User: The target is large ribosomal subunit protein bL9.

Target sequence: MAKRVKVVLNETINKLGFTGDLVEVAPGYARNYLIPKGLGVVATPGILRQVEQRRLKELERLKAEKDAAEARKVALETIGRFVIKKQVGEAEAIFGTVTTQEVADAVEAATNQSLDRRGISLPDIHKTGFYQAQIKLHPEVIATVEVQVAPL

Starting binder: SRFRREMTRFMRRHLSPPLFAEFRRRLNSADPDRYRKLKGFLASAYRTLYVRLSLADAARFRRFYFGLDDQ

Structure prediction before any mutation:
Amino acid sequence: MAKRVKVVLNETINKLGFTGDLVEVAPGYARNYLIPKGLGVVATPGILRQVEQRRLKELERLKAEKDAAEARKVALETIGRFVIKKQVGEAEAIFGTVTTQEVADAVEAATNQSLDRRGISLPDIHKTGFYQAQIKLHPEVIATVEVQVAPL
Amino acid sequence: SRFRREMTRFMRRHLSPPLFAEFRRRLNSADPDRYRKLKGFLASAYRTLYVRLSLADAARFRRFYFGLDDQ
Repeated sequence: MAKRVKVVLNETINKLGFTGDLVEVAPGYARNYLIPKGLGVVATPGILRQVEQRRLKELERLKAEKDAAEARKVALETIGRFVIKKQVGEAEAIFGTVTTQEVADAVEAATNQSLDRRGISLPDIHKTGFYQAQIKLHPEVIATVEVQVAPL
Repeated sequence: SRFRREMTRFMRRHLSPPLFAEFRRRLNSADPDRYRKLKGFLASAYRTLYVRLSLADAARFRRFYFGLDDQ
């Protein structure tokens, strides 16, 4: 049976792995390509400890990002409703529509939280009324809030 | 397809419920860029998962990830 060697990648390599991954490869591939090209290092005990410490630090960072997003979600949903005032024409119709930037601005005014409008989902709003918006704060964290569209 | 079924079963086992719902949404999207966007999503999810995956499961994740290029 061919033995394989454990290599920690220094960069993402298509069909093999991402930067920092511990992969098992044929010895010739490691010896003649990955290592001489600086694309990976043999996983010695010292290297394995270094990889583990980097993994734990990255996990802590990602957990902190998620926890911060969860706290932001709680804050937004505790308020629950944000008012956007628009100029109104006939039959409760607003001039134009409500944009994601307007929602971001209303939330920032009420909470002092800056939002990226690219993470805001709205229905197509052309009248006064009550609508739901979804605000993506993190890949695993979405806040749902009510948007009240009211006349000036 | 067998690839999609096996990948879906693997992701259901390893992704949190909100991440699995997003995986399913992207996989079933009519977007012409759906596989590129799915790969971006999976690359981000992998940063969280790899701490908890066995060596074999991490390798299997990577095989699904790169296998999307052949779909």

Model: Every structure and effect described here is a prediction, and none rests on a binding measurement.

User: The first step makes R9A and V51P in the binder. R9 has no steady target contact, while V51, in helix 3, packs against target R55 and L59 and hydrogen-bonds to R55 through its backbone. What happens?

Model: The pair is predicted to be advantageous and becomes the running best. P51 keeps the hydrogen bond and rests on target E58 and L59, while A9 makes no contact. Proline's compact ring may suit this target helix, though neither change is isolated.

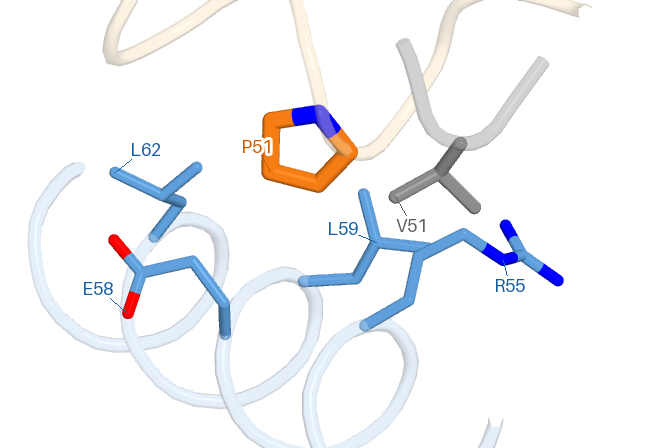
V51P beside target R55, E58, L59 and L62, with the old side chain gray, the new one orange and target residues blue. The close-ups each come from a single predicted structure, whose polar contacts are dashed; the text counts only contacts that most of the models share.

User: What about P51F with L55F? Binder L55, in helix 4, touches target L22 and E24.

Model: These are predicted to be tolerated, with no clear gain, so the running best stands. F51 adds packing on target R55, and F55 also reaches target K6 and V23. A gain at one position could be masking a cost at the other.

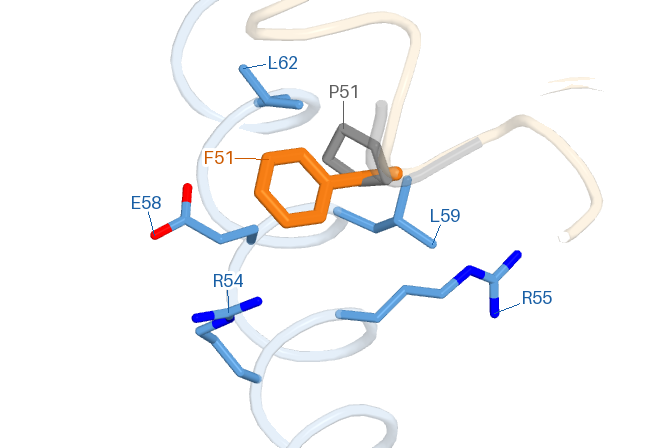
P51F beside target R54, R55, E58, L59 and L62.

User: Next come Y46D, P51K and F66L. Binder Y46 packs on target F18 and D21 and hydrogen-bonds to D21; F66 covers target N14, K15 and L16.

Model: The predicted effect is strongly negative, and no reliable pose emerges. Two aromatic rings disappear, and D46 would face the like-charged target D21, so several causes are plausible.

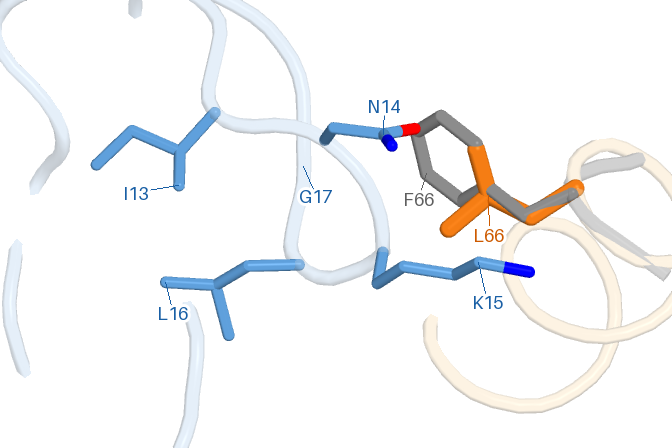
F66L laid onto the earlier pose, near target I13 through G17.

User: And Y46F with R52L? Binder R52 lies against target L59.

Model: This is expected to hurt badly, leaving the binder's placement uncertain. F46 lacks the hydroxyl for bonding to target D21, and L52 lacks arginine's reach and charge. Either loss could matter.

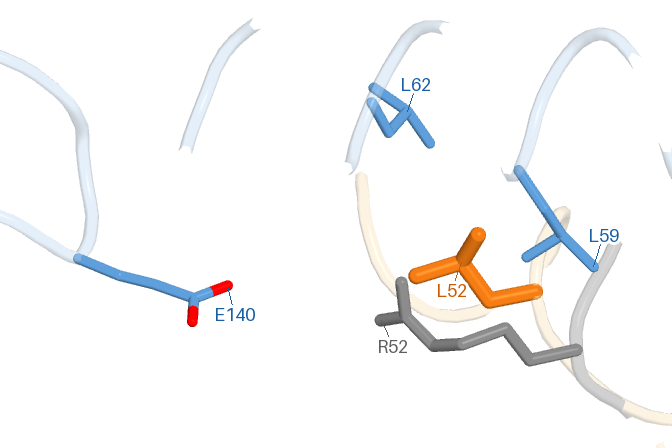
R52L near target L59, L62 and E140.

User: How do R24M, R47Q and P51Y fare? Neither binder arginine has a steady target contact, and P51 sits on target E58 and L59.

Model: They are predicted to be damaging. M24 and Q47 make no lasting contact, while Y51 keeps the backbone bond and adds packing on target R55. The contacts don't explain the decline.

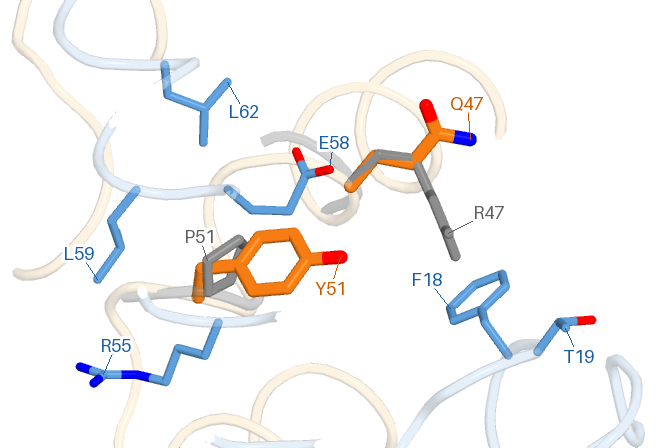
P51Y and R47Q with target F18, T19, R55, E58, L59 and L62.

User: Consider R62E and Y65K in helix 4. Binder R62 forms a salt bridge with target D21 and hydrogen-bonds to the backbone of target L16; Y65 touches target F18.

Model: The predicted effect is severely negative, with no dependable pose. Glutamate would probably repel target D21 and cannot donate that hydrogen bond, while lysine is a poorer partner for F18's ring.

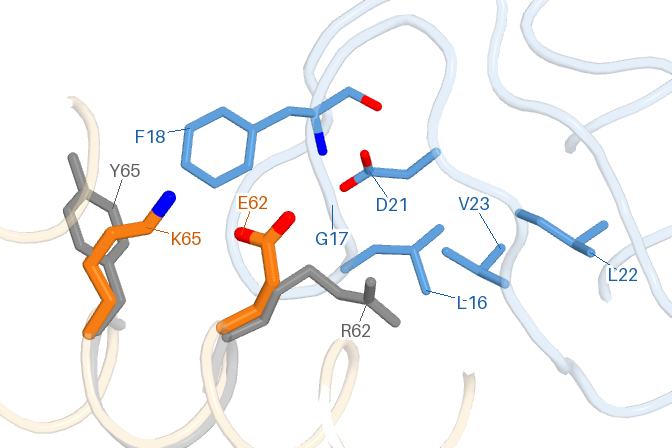
R62E and Y65K laid onto the earlier pose, near target L16, G17, F18, D21, L22 and V23.

User: What if P51E and R52E go in together? Both old residues touch target L59, and P51 also touches E58.

Model: That is expected to hurt greatly, and the complex cannot be modelled with confidence. Two new negative charges near target E58 may be repelled.

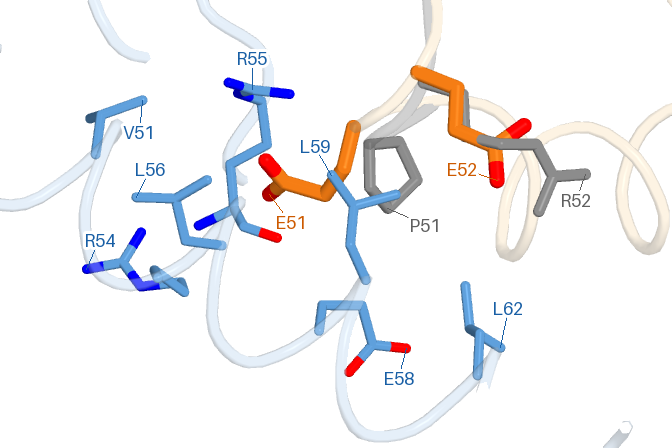
P51E and R52E laid onto the earlier pose, near target V51, R54, R55, L56, E58, L59 and L62.

User: Now R47Y, R52K and L55R. Binder R47 has no steady partner, R52 meets target L59, and L55 meets target L22 and E24.

Model: The set is predicted to be very damaging, with no trustworthy pose. A charge against the nonpolar target L22 could be costly, and lysine may not replace arginine at binder position 52.

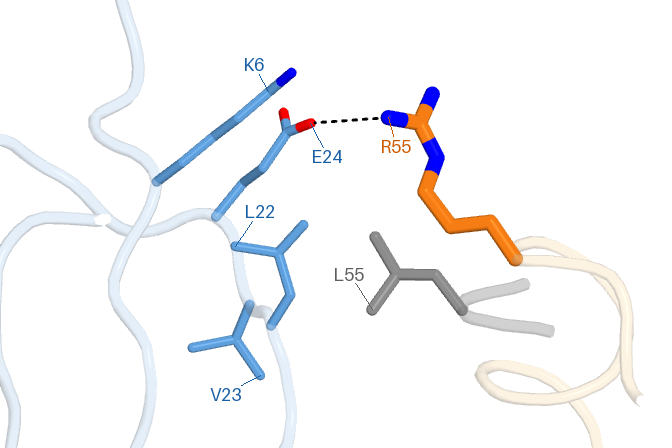
L55R near target K6, L22, V23 and E24.

User: What about T48L with L55F? Binder T48 touches target L62, and L55 still lies on target L22 and E24.

Model: The predicted effect is positive, and both changes enter the running best. L48 packs on target P139, while F55 spans target L22, V23 and E24. Binder L19 also picks up P139, and A43 meets target F18. Wider nonpolar coverage probably helps, though the credit cannot be divided.

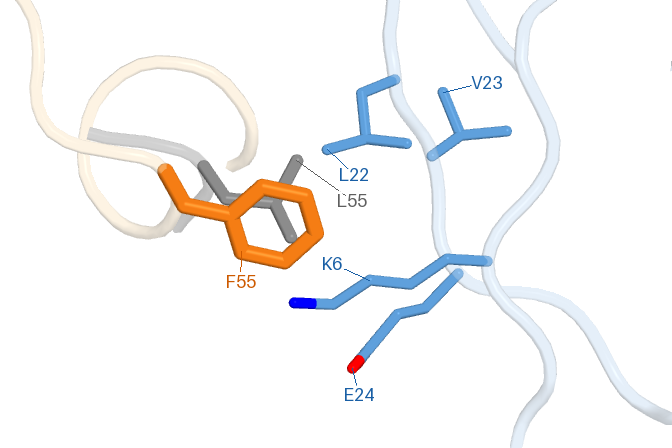
L55F beside target K6, L22, V23 and E24.

User: Then S44V, P51Y and Y65I? Binder S44 has no steady contact, P51 now touches target E58, L59 and L62, and Y65 rests on target F18.

Model: These are expected to hurt. V44 makes no contact, I65 still reaches target F18, and Y51 trades target L62 for R55. Tyrosine may fit that helix less snugly than proline, but it isn't isolated.

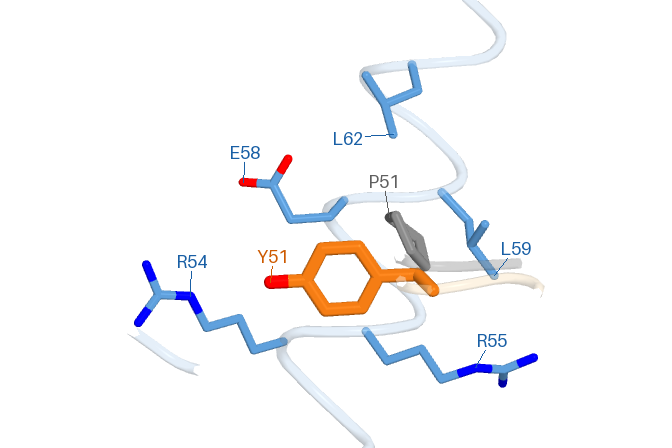
P51Y beside target R54, R55, E58, L59 and L62.

User: Take R47I, F55I and D70N. Binder R47 grazes target L62, F55 covers target L22 through E24, and D70 forms a salt bridge with target K15.

Model: A large negative effect is predicted, and no convincing pose remains. Isoleucine probably covers less of the target strand, and neutral asparagine cannot keep the salt bridge.

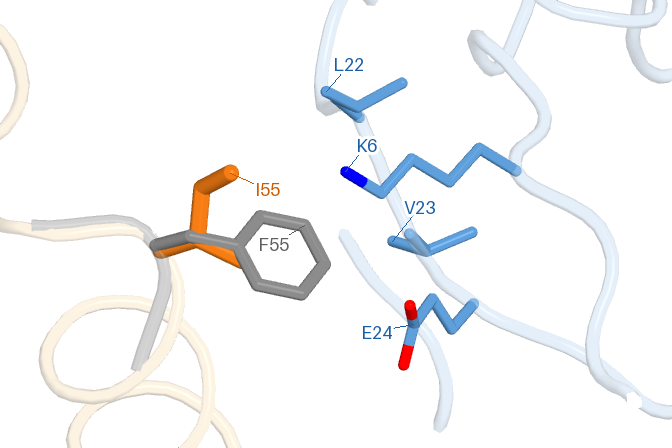
F55I laid onto the earlier pose, near target K6, L22, V23 and E24.

User: And S16A, Y46F and F55D? Binder S16, in a loop, hydrogen-bonds to target E140, Y46 to target D21, and F55 packs along target L22 through E24.

Model: They are predicted to be highly damaging, leaving the pose unresolved. Two bonding hydroxyls vanish and an acid lands near target E24, any of which might contribute.

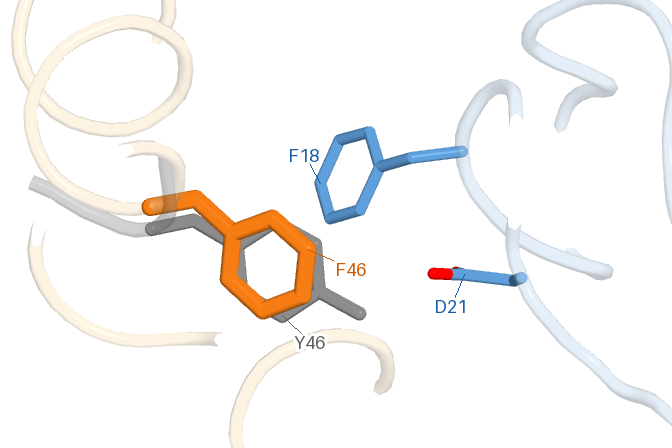
Y46F near target F18 and D21.

User: What of L19A, F55W and F66M? Binder L19, in helix 2, touches target P139 and E140, F55 lies on the L22 strand, and F66 spans target N14 through G17.

Model: The combination is expected to hurt considerably. A19 loses contact, M66 keeps only target K15, and W55 holds target L22 but turns toward V51 and R55. Binder S16 also loses its bond to target E140. The smaller residues seem to cover too little, and tryptophan may be too bulky.

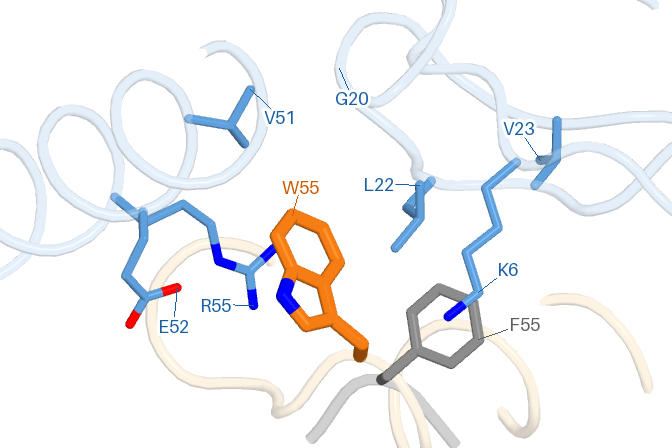
F55W with target K6, G20, L22, V23, V51, E52 and R55.

User: How about L48F and P51I? Binder L48 touches target P139, and P51 touches target E58, L59 and L62.

Model: The predicted effect is strongly negative. F48 adds target L62, I51 swaps L62 for target R55, and binder A43 leaves target F18. Extra bulk might shift helix 3, but the contacts hardly explain so large a drop.

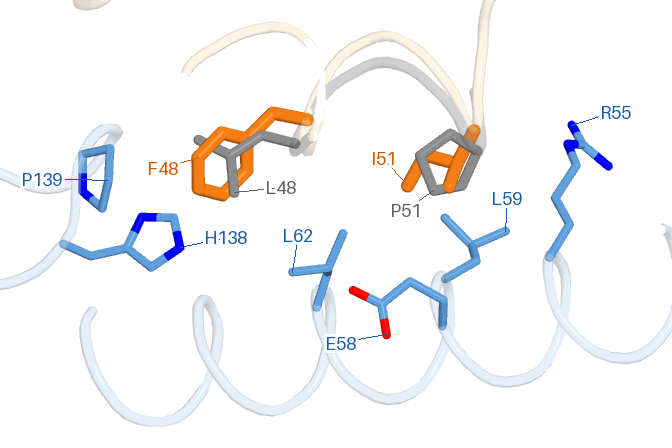
P51I and L48F with target R55, E58, L59, L62, H138 and P139.

User: Next are R52Y and Y65I. Binder R52 packs on target L59 and now pairs with E140; Y65 touches target F18.

Model: These are predicted to be severely damaging. Y52 packs on target L59 and L62 without the salt bridge, and I65 keeps F18. Binder S16 and P18 lose target E140, and L19 loses P139, suggesting that arginine helps hold this loop.

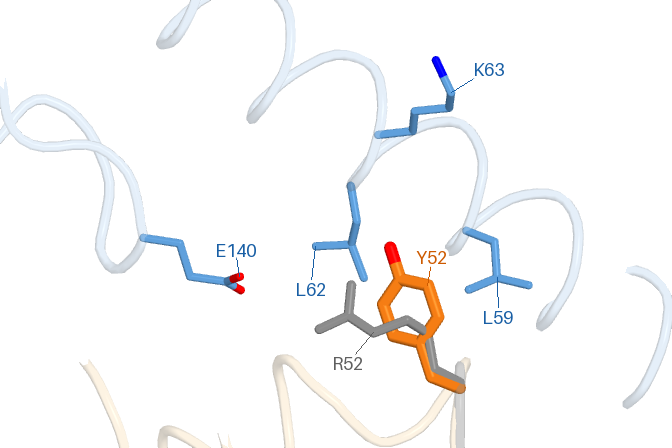
R52Y near target L59, L62, K63 and E140.

User: And Y50N with F66E? Binder Y50 packs on target D21 and hydrogen-bonds to the backbone of L22; F66 covers target N14 through G17.

Model: The pair is expected to hurt. N50 bonds to target R55 instead, and E66 contacts only target K15, with a salt bridge and a hydrogen bond. These polar links apparently don't make up for what the rings provide.

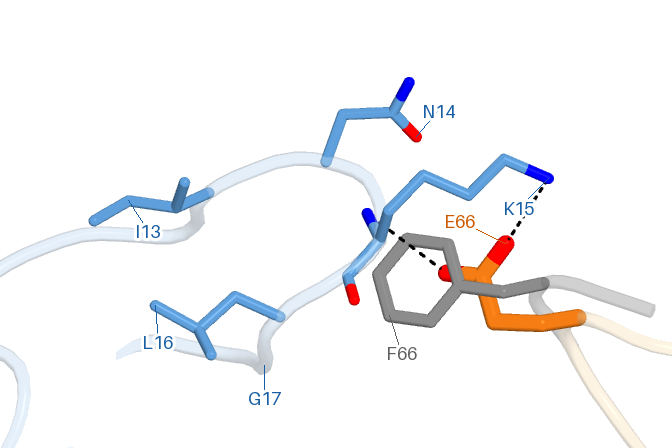
F66E beside target I13 through G17.

User: What about R25A, A43L and A45I? Of these binder residues, only A43 has a steady contact, with target F18.

Model: They are predicted to be advantageous, and all join the running best. L43 packs on target F18, while A25 and I45 make no contact. Binder E22 gains a salt bridge with target K136, and L48 adds target L62 and E140. Leucine may cover F18 better, though the other changes could help indirectly.

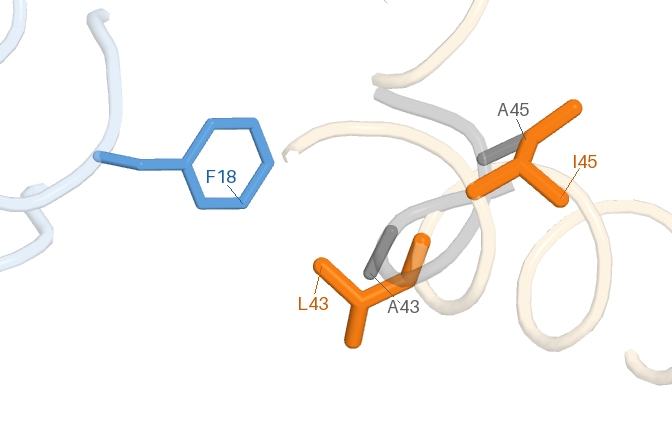
A43L and A45I with target F18.

User: Now L43M, Y46F and F55M. Binder L43 and Y46 share target F18, Y46 also bonds to D21, and F55 touches target K6 and L22 through E24.

Model: The predicted effect is negative. M43 and F46 keep target F18, but F46 loses D21 and M55 retains only L22. Those losses probably matter, although a pose survives here without the Y46 hydroxyl.

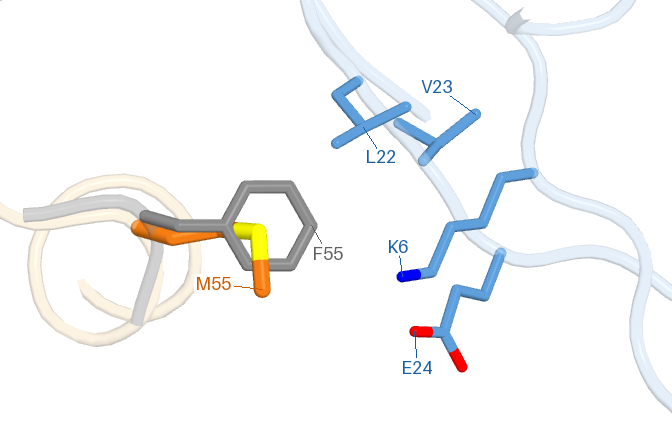
F55M beside target K6, L22, V23 and E24.

User: And R62I with D70Q? Binder R62 links to target D21 and the L16 backbone, and D70 pairs with target K15.

Model: This is expected to hurt badly, with no credible pose. Neither replacement can form a salt bridge, a likely cause.

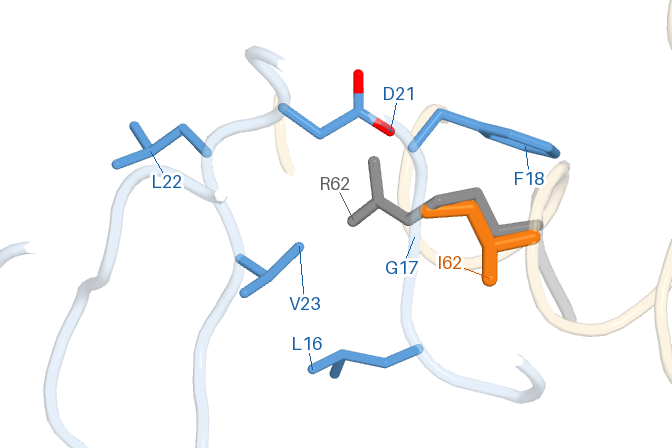
R62I laid onto the earlier pose, near target L16, G17, F18, D21, L22 and V23.

User: Which design comes out best, and what does this target want?

Model: The best carries R9A, R25A, A43L, A45I, T48L, V51P and L55F. It is predicted to be far better than the start, with a confidently modelled interface.

Its sequence: SRFRREMTAFMRRHLSPPLFAEFRARLNSADPDRYRKLKGFLLSIYRLLYPRLSFADAARFRRFYFGLDDQ

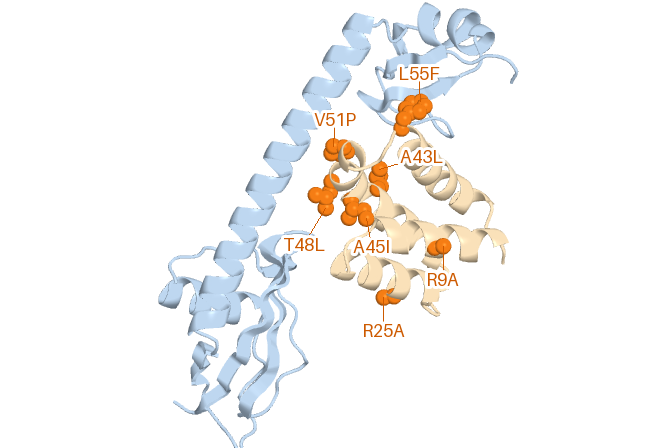
The final complex, with the target pale blue, the binder pale orange and side chains that differ from the start as orange spheres.

Because changes come in groups, each preference is an inference. The predictions favor nonpolar cover for target F18 from binder L43, Y46 and Y65, and phenylalanines at binder 55, on the L22 strand, and 66, on the K15 loop. They favor a compact proline at binder 51 against the L59 helix, and leucines at binder 19 and 48 on target P139.

They also favor keeping the polar anchors: binder R62 and the Y46 hydroxyl for target D21, Y50 for the L22 backbone, S16 and R52 for E140, and acidic D70 for K15. They disfavor replacing either of those arginines, putting charges at binder 51 or 55, shrinking the aromatic residues, or adding bulk beyond leucine at 48 and phenylalanine at 55.